# Editing a minibinder against a metal transport protein

The target is the periplasmic component/surface adhesin of an ABC-type metal ion transport system from Pseudomonadota: MLSRTLSALAAALTIVSPIAHAEKAHVHGVAELNVGVDKDTLRIALESPLENLLGFERVPKSDKELDKVRRMASQLRQADKLFLPTPGAGCKLVNVKLESAVLDPALLGEAPVAAASPGQAAARTPQPGAKPAHADLDGEFVFQCAQPAALQGLEVKLFDAFPGYRQIRAQVVTAKRQSAARLSPKANTLNW

The starting binder has 64 residues: SLEELKEERDSLAKLFYELMKLYGEVSSSGVPHEELKEFIRRLKPVVFETAEEVVEQIAEEEAQ

In silico complex, binder last:
Amino acid sequence: MLSRTLSALAAALTIVSPIAHAEKAHVHGVAELNVGVDKDTLRIALESPLENLLGFERVPKSDKELDKVRRMASQLRQADKLFLPTPGAGCKLVNVKLESAVLDPALLGEAPVAAASPGQAAARTPQPGAKPAHADLDGEFVFQCAQPAALQGLEVKLFDAFPGYRQIRAQVVTAKRQSAARLSPKANTLNW
Amino acid sequence: SLEELKEERDSLAKLFYELMKLYGEVSSSGVPHEELKEFIRRLKPVVFETAEEVVEQIAEEEAQ
């Protein structure tokens, strides 16, 4: 008998073909947060319009805007002050990756990407018909937890750090539970 | 059976986690993969919804 896991995977692959544009919350003030746990690793993915973080959504044009990007990156790299897992789980931040199509990796505190060398960049042309006007930050924050079985939730302090956020749509999938929540400044805790 | 449903739940949770990892890897690859990123972004909610259905069925089985 075919398991539901195999059937769900096959159905999921079939349903998203052809490539469907994600109907997503690229809405100013709103971000997406995905949370997963595998063994001792807690992985948090943030997908947010740059507007929520910077107050603008384009290549920075002035020294003031460049400084805002550097400050944003500095705050996001202190992710253990933004995402507070259950204290008893003993989670420590071990990696941060930040990426945006309109921001220089160096501004984000990333090492230069060798595959994005001049040859790679020169071979890449902006796609005609690409969706203009929106630029997102993709952030990945990885924690290793000494007691992963103790994980029950996550306090999200993005609203304090970046007042441009009004709502965060969170999805959690762990071995314990699957849940969704809409977080706000007054309800900033994700439980699972 | 209830055990089979719990195995499905665990497999879907793992799949969702691996899709998150893959998205991060594609995003940092240095090659433009906007269509692949969008496909992964679209697939994650489908996996999430399927996992919710399995969790609901586990709850129904445990209530019997």

The binder's two helices lie against target strands that include N34 to D38, R43 to E47, D138 and Q171 to V173. They also reach the target's T174 to A180 and its N-terminal region. All structures and binding effects here are computed, not measured. Each design is compared with the working design, the best so far, which is initially the starting binder.

## Design 1

Q: Does predicted binding rise after editing P to N at position 32?

A: No, it stays about flat. This loop proline rests against target R124, whereas asparagine finds no lasting partner, so that contact seems dispensable. The edit is dropped.

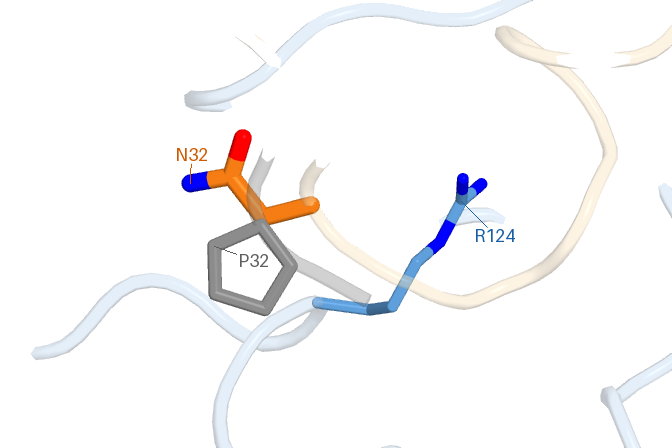
P to N at position 32 near target R124, with the old side chain gray, the new one orange and target residues blue. Here and below, any dashes link polar atoms that lie close in one sampled model; the text follows the consensus of the predictions, so the two can differ.

## Design 2

Q: What is the expected affinity change for L to F at position 12?

A: A decrease, so leucine stays. In helix 1, it only grazes target A8 and V173. Phenylalanine presses against A8, but binder L15 loses target L9. The larger ring may fit poorly here.

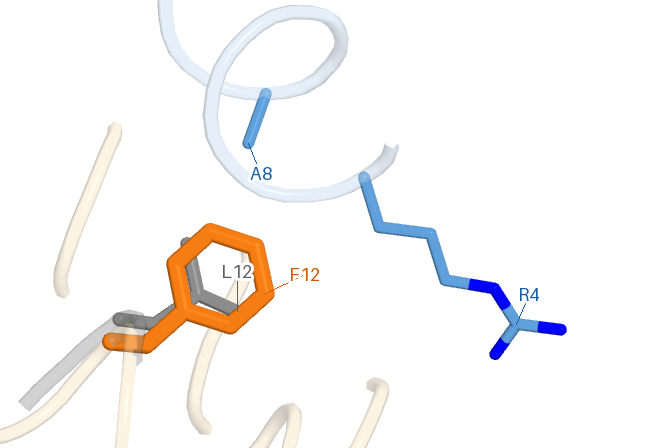
L to F at position 12, with target R4 and A8.

## Design 3

Q: After editing E to R at position 8, how well does this binder bind?

A: Probably better, and this becomes the working design. The helix 1 glutamate lies against target R4 and hydrogen-bonds to its backbone. Arginine holds no steady contact, and nonpolar packing with target L9, V16 and I44 disappears elsewhere. The contacts do not explain the gain.

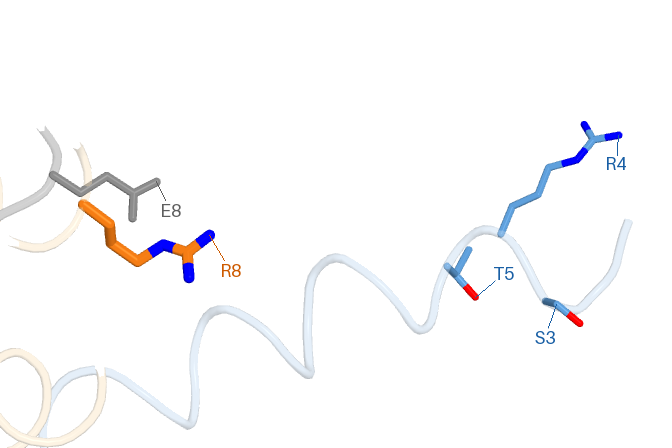
E to R at position 8, with target S3, R4 and T5.

## Design 4

Q: What does K to E at position 37 do to predicted affinity?

A: It lowers it, so lysine stays. From helix 2, lysine forms salt bridges with target E99 and D138. Glutamate instead puts negative charge beside E99, likely turning attraction into repulsion.

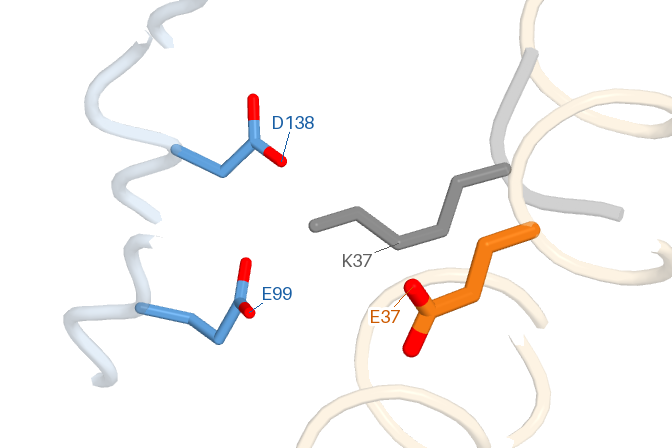
K to E at position 37, with target E99 and D138.

## Design 5

Q: Determine whether modelled binding rises after editing E to W at position 52.

A: No, it falls, and the edit is dropped. The helix 2 glutamate merely brushes target A180. Tryptophan lies against target R169, A180 and R182, but the binder docks differently, perhaps because the original pose cannot accommodate its bulk.

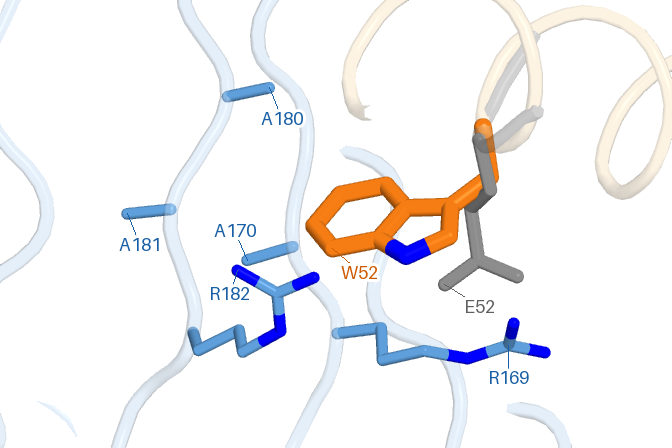
E to W at position 52, with target R169, A180 and R182 and the old binder overlaid on the new pose.

## Design 6

Q: What affinity change is expected for Y to Q at position 17?

A: A large decrease, so tyrosine stays. This helix 1 residue covers target G36, V37, D38 and R43 and hydrogen-bonds to R43. Glutamine still touches D38 and bonds to the target backbone at V37 and V173, but that apparently cannot replace the ring's broad packing.

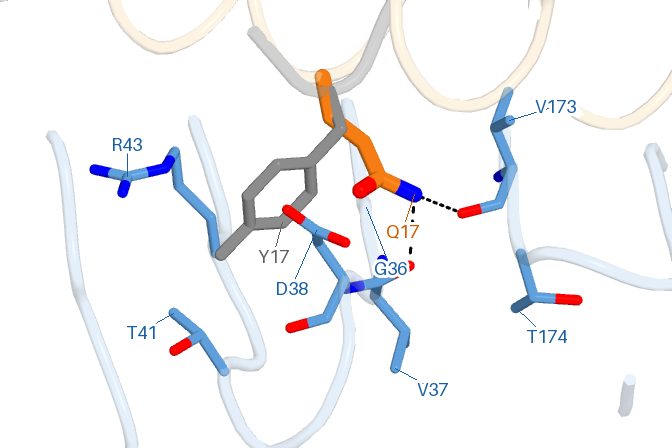
Y to Q at position 17, with target G36 to D38, R43 and V173.

## Design 7

Q: With A to Y at position 13, how well does the binder bind?

A: Probably about as well as before, and alanine stays. Tyrosine reaches from helix 1 to pack against target V173 and Q178, which alanine hardly meets. However, binder K14 loses its salt bridge to target D38 and binder Y17 loses target V37, so the effects may cancel.

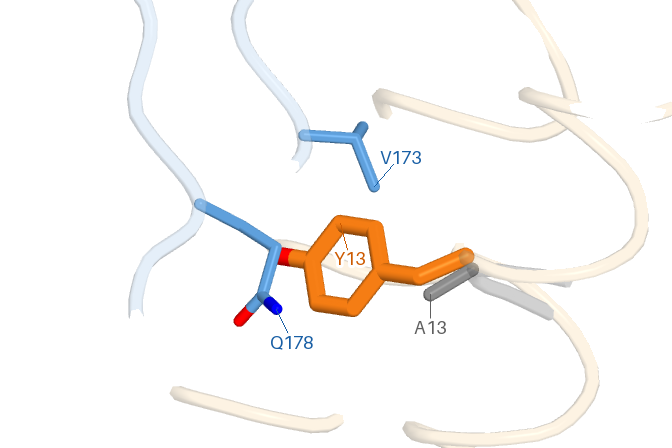
A to Y at position 13, with target V173 and Q178 and the old binder overlaid on the new pose.

## Design 8

Q: What does R to E at position 42 do to computed affinity?

A: It leaves it essentially unchanged, although the pose shifts. The helix 2 arginine only skims target I19, and glutamate has no stable partner, which suggests that charge matters little here. Arginine stays.

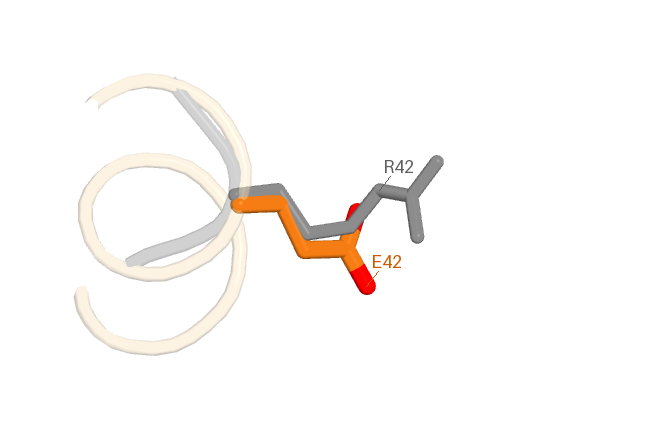
R to E at position 42, with no target residue close enough to draw.

## Design 9

Q: Does predicted binding rise after M to Q at position 20 and G to M at position 24?

A: No, it falls, and neither helix 1 edit is kept. Binder M20 contacts target N34, V35 and R43, while glutamine retains only N34. The new M24 lies against target K97, D138 and E140, where glycine has little contact, and binder R41 loses its salt bridge to target D138. Lost packing or crowding could be responsible, but neither edit is tested alone.

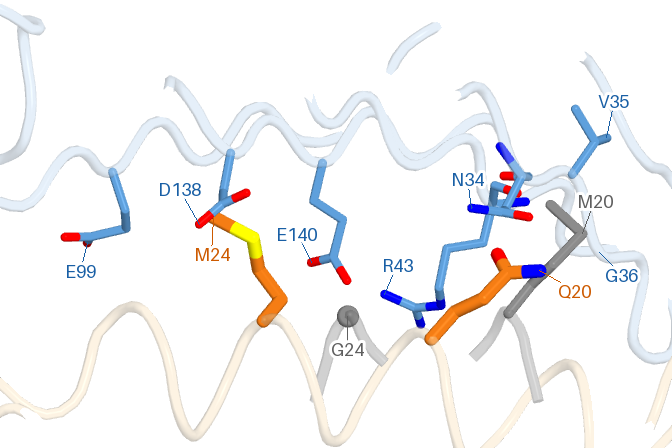
M to Q at position 20 and G to M at position 24, with target N34, V35, R43, D138 and E140.

## Design 10

Q: What is the expected affinity change for K to Y at position 21 with Y to K at position 23?

A: A decrease, so both helix 1 edits are dropped. Either residue at position 21 rests on target R43. At position 23, salt bridges to target E47 and D138 replace tyrosine's packing and hydrogen bond with D138. Binder K37 loses its own bridge to that aspartate, so the lysines may compete, though the edits' effects cannot be separated.

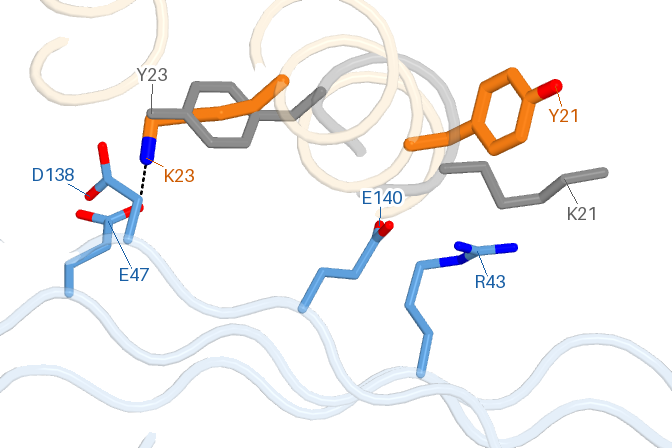
K to Y at position 21 and Y to K at position 23, with target R43, E47 and D138.

## Design 11

Q: After editing F to I at position 48, how well does this binder bind?

A: Probably about as well, and phenylalanine stays. Its ring spreads from helix 2 across target Q171, V173, S179 and A180, while isoleucine reaches only Q171. New helix 1 packing against target D38, I44 and T174 may compensate.

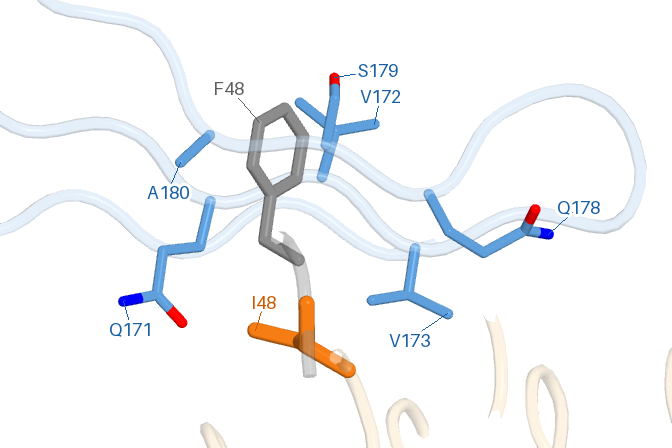
F to I at position 48, with target Q171 to V173 and Q178 to A180.

## Design 12

Q: What does E to Y at position 34 do to predicted affinity?

A: It makes little difference, so glutamate stays. Both side chains only brush target A101 and H134, and tyrosine also grazes target A123. This helix 2 position seems too peripheral to matter.

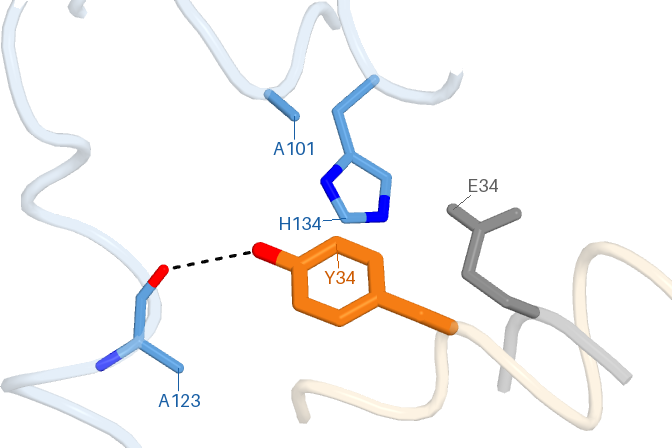
E to Y at position 34, with target A101, A123 and H134.

## Design 13

Q: Determine whether modelled binding rises after K to R at position 44 and V to L at position 55.

A: Yes, it rises, and both helix 2 edits enter the working design. Arginine preserves lysine's salt bridge to target E47. The longer leucine packs against target R177 and Q178, where valine just skims Q178. As the pose shifts, the backbones of binder F48 and E52 hydrogen-bond to target Q178, and binder R9 bonds to the backbone of target A175. This closer fit may explain the gain, but neither edit can be credited alone.

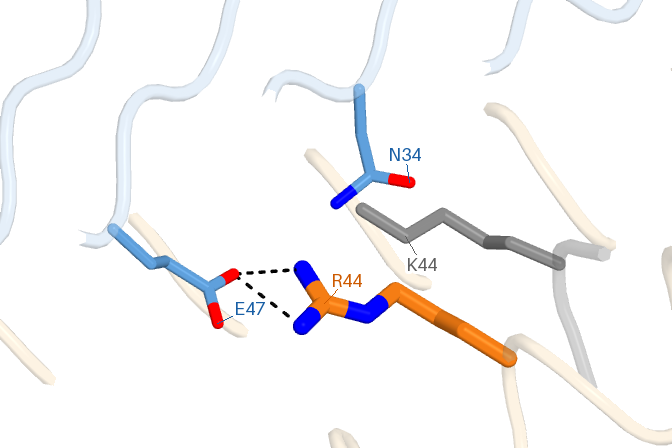
K to R at position 44, with target N34 and E47.

## Design 14

Q: What affinity change is expected for S to A at position 28?

A: None to speak of, and serine stays. Both small helix 1 side chains make only glancing contact with target K97, so the hydroxyl appears unimportant.

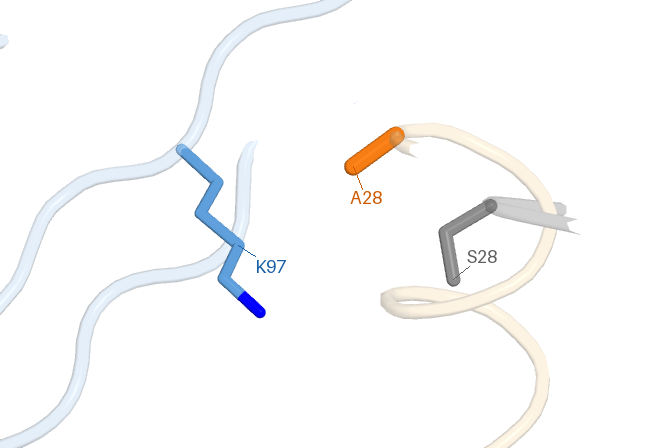
S to A at position 28, with target K97.

## Design 15

Q: With D to E at position 10, how well does the binder bind?

A: Probably better, and this becomes the working design. Either acid barely reaches target A175 from helix 1. However, neighboring binder R9 gains hydrogen bonds to target Q178 and the backbone of target T174 and R177. The benefit may be indirect, as glutamate suits helices better than aspartate does.

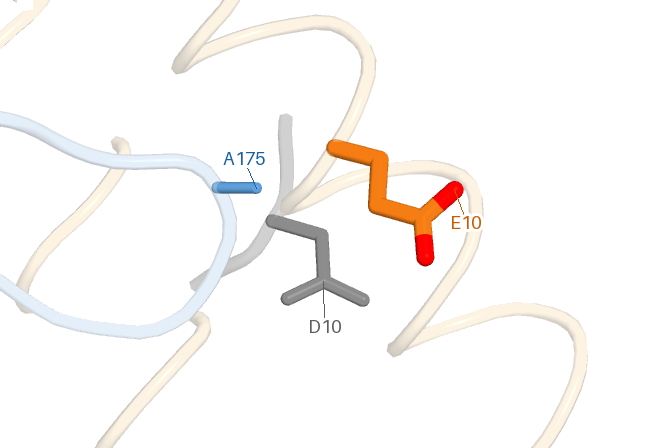
D to E at position 10, with target A175.

## Design 16

Q: What does Y to F at position 17 do to computed affinity?

A: It leaves it about the same, and tyrosine stays. Phenylalanine gives up the hydrogen bond to target R43 but still covers target G36 to D38 and R43, adding T41. Alongside the glutamine result, this suggests that the ring matters more than the hydroxyl.

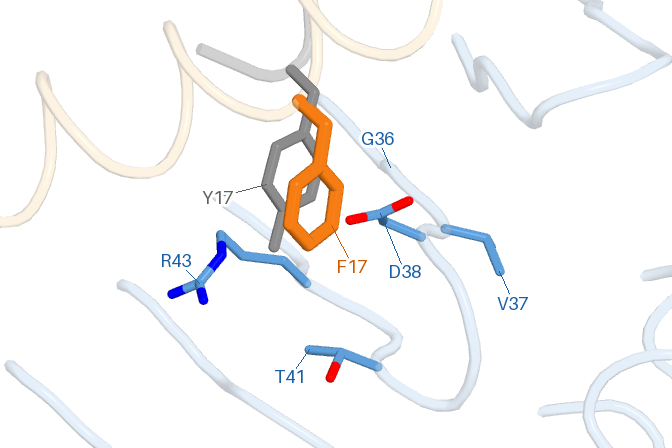
Y to F at position 17, with target G36 to D38, T41 and R43.

## What the predictions favor

The best overall is design 15: SLEELKERRESLAKLFYELMKLYGEVSSSGVPHEELKEFIRRLRPVVFETAEEVLEQIAEEEAQ

It carries E to R at position 8, D to E at position 10, K to R at position 44 and V to L at position 55. Its interface is confidently modelled, and it is predicted to bind far better than the starting binder.

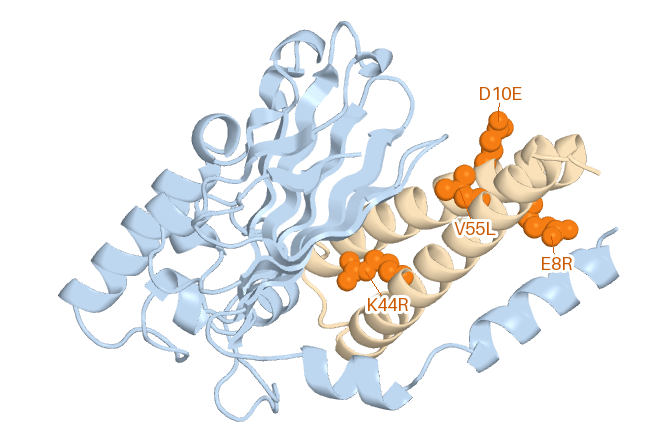
The final complex, with the target pale blue, the binder pale orange and side chains that differ from the start as orange spheres.

The predictions favor an aromatic ring at binder position 17, over target G36 to D38 and R43, and a positive side chain at position 37, facing target E99 and D138. Binder F16, M20 and Y23 add packing along the strands, and binder R44 pairs with target E47, though none is tested alone. Around target T174 to A180, the favored design has hydrogen bonds from binder R9 and hydrophobic side chains at positions 48 and 55, with isoleucine tolerated at 48.

The predictions disfavor glutamine at binder position 17, negative charge at 37, the bulky rings tried at 12 and 52, and the paired edits at 20 and 24 or 21 and 23. Positions 28, 32, 34 and 42 appear tolerant, and extra contacts alone do not ensure better predicted binding.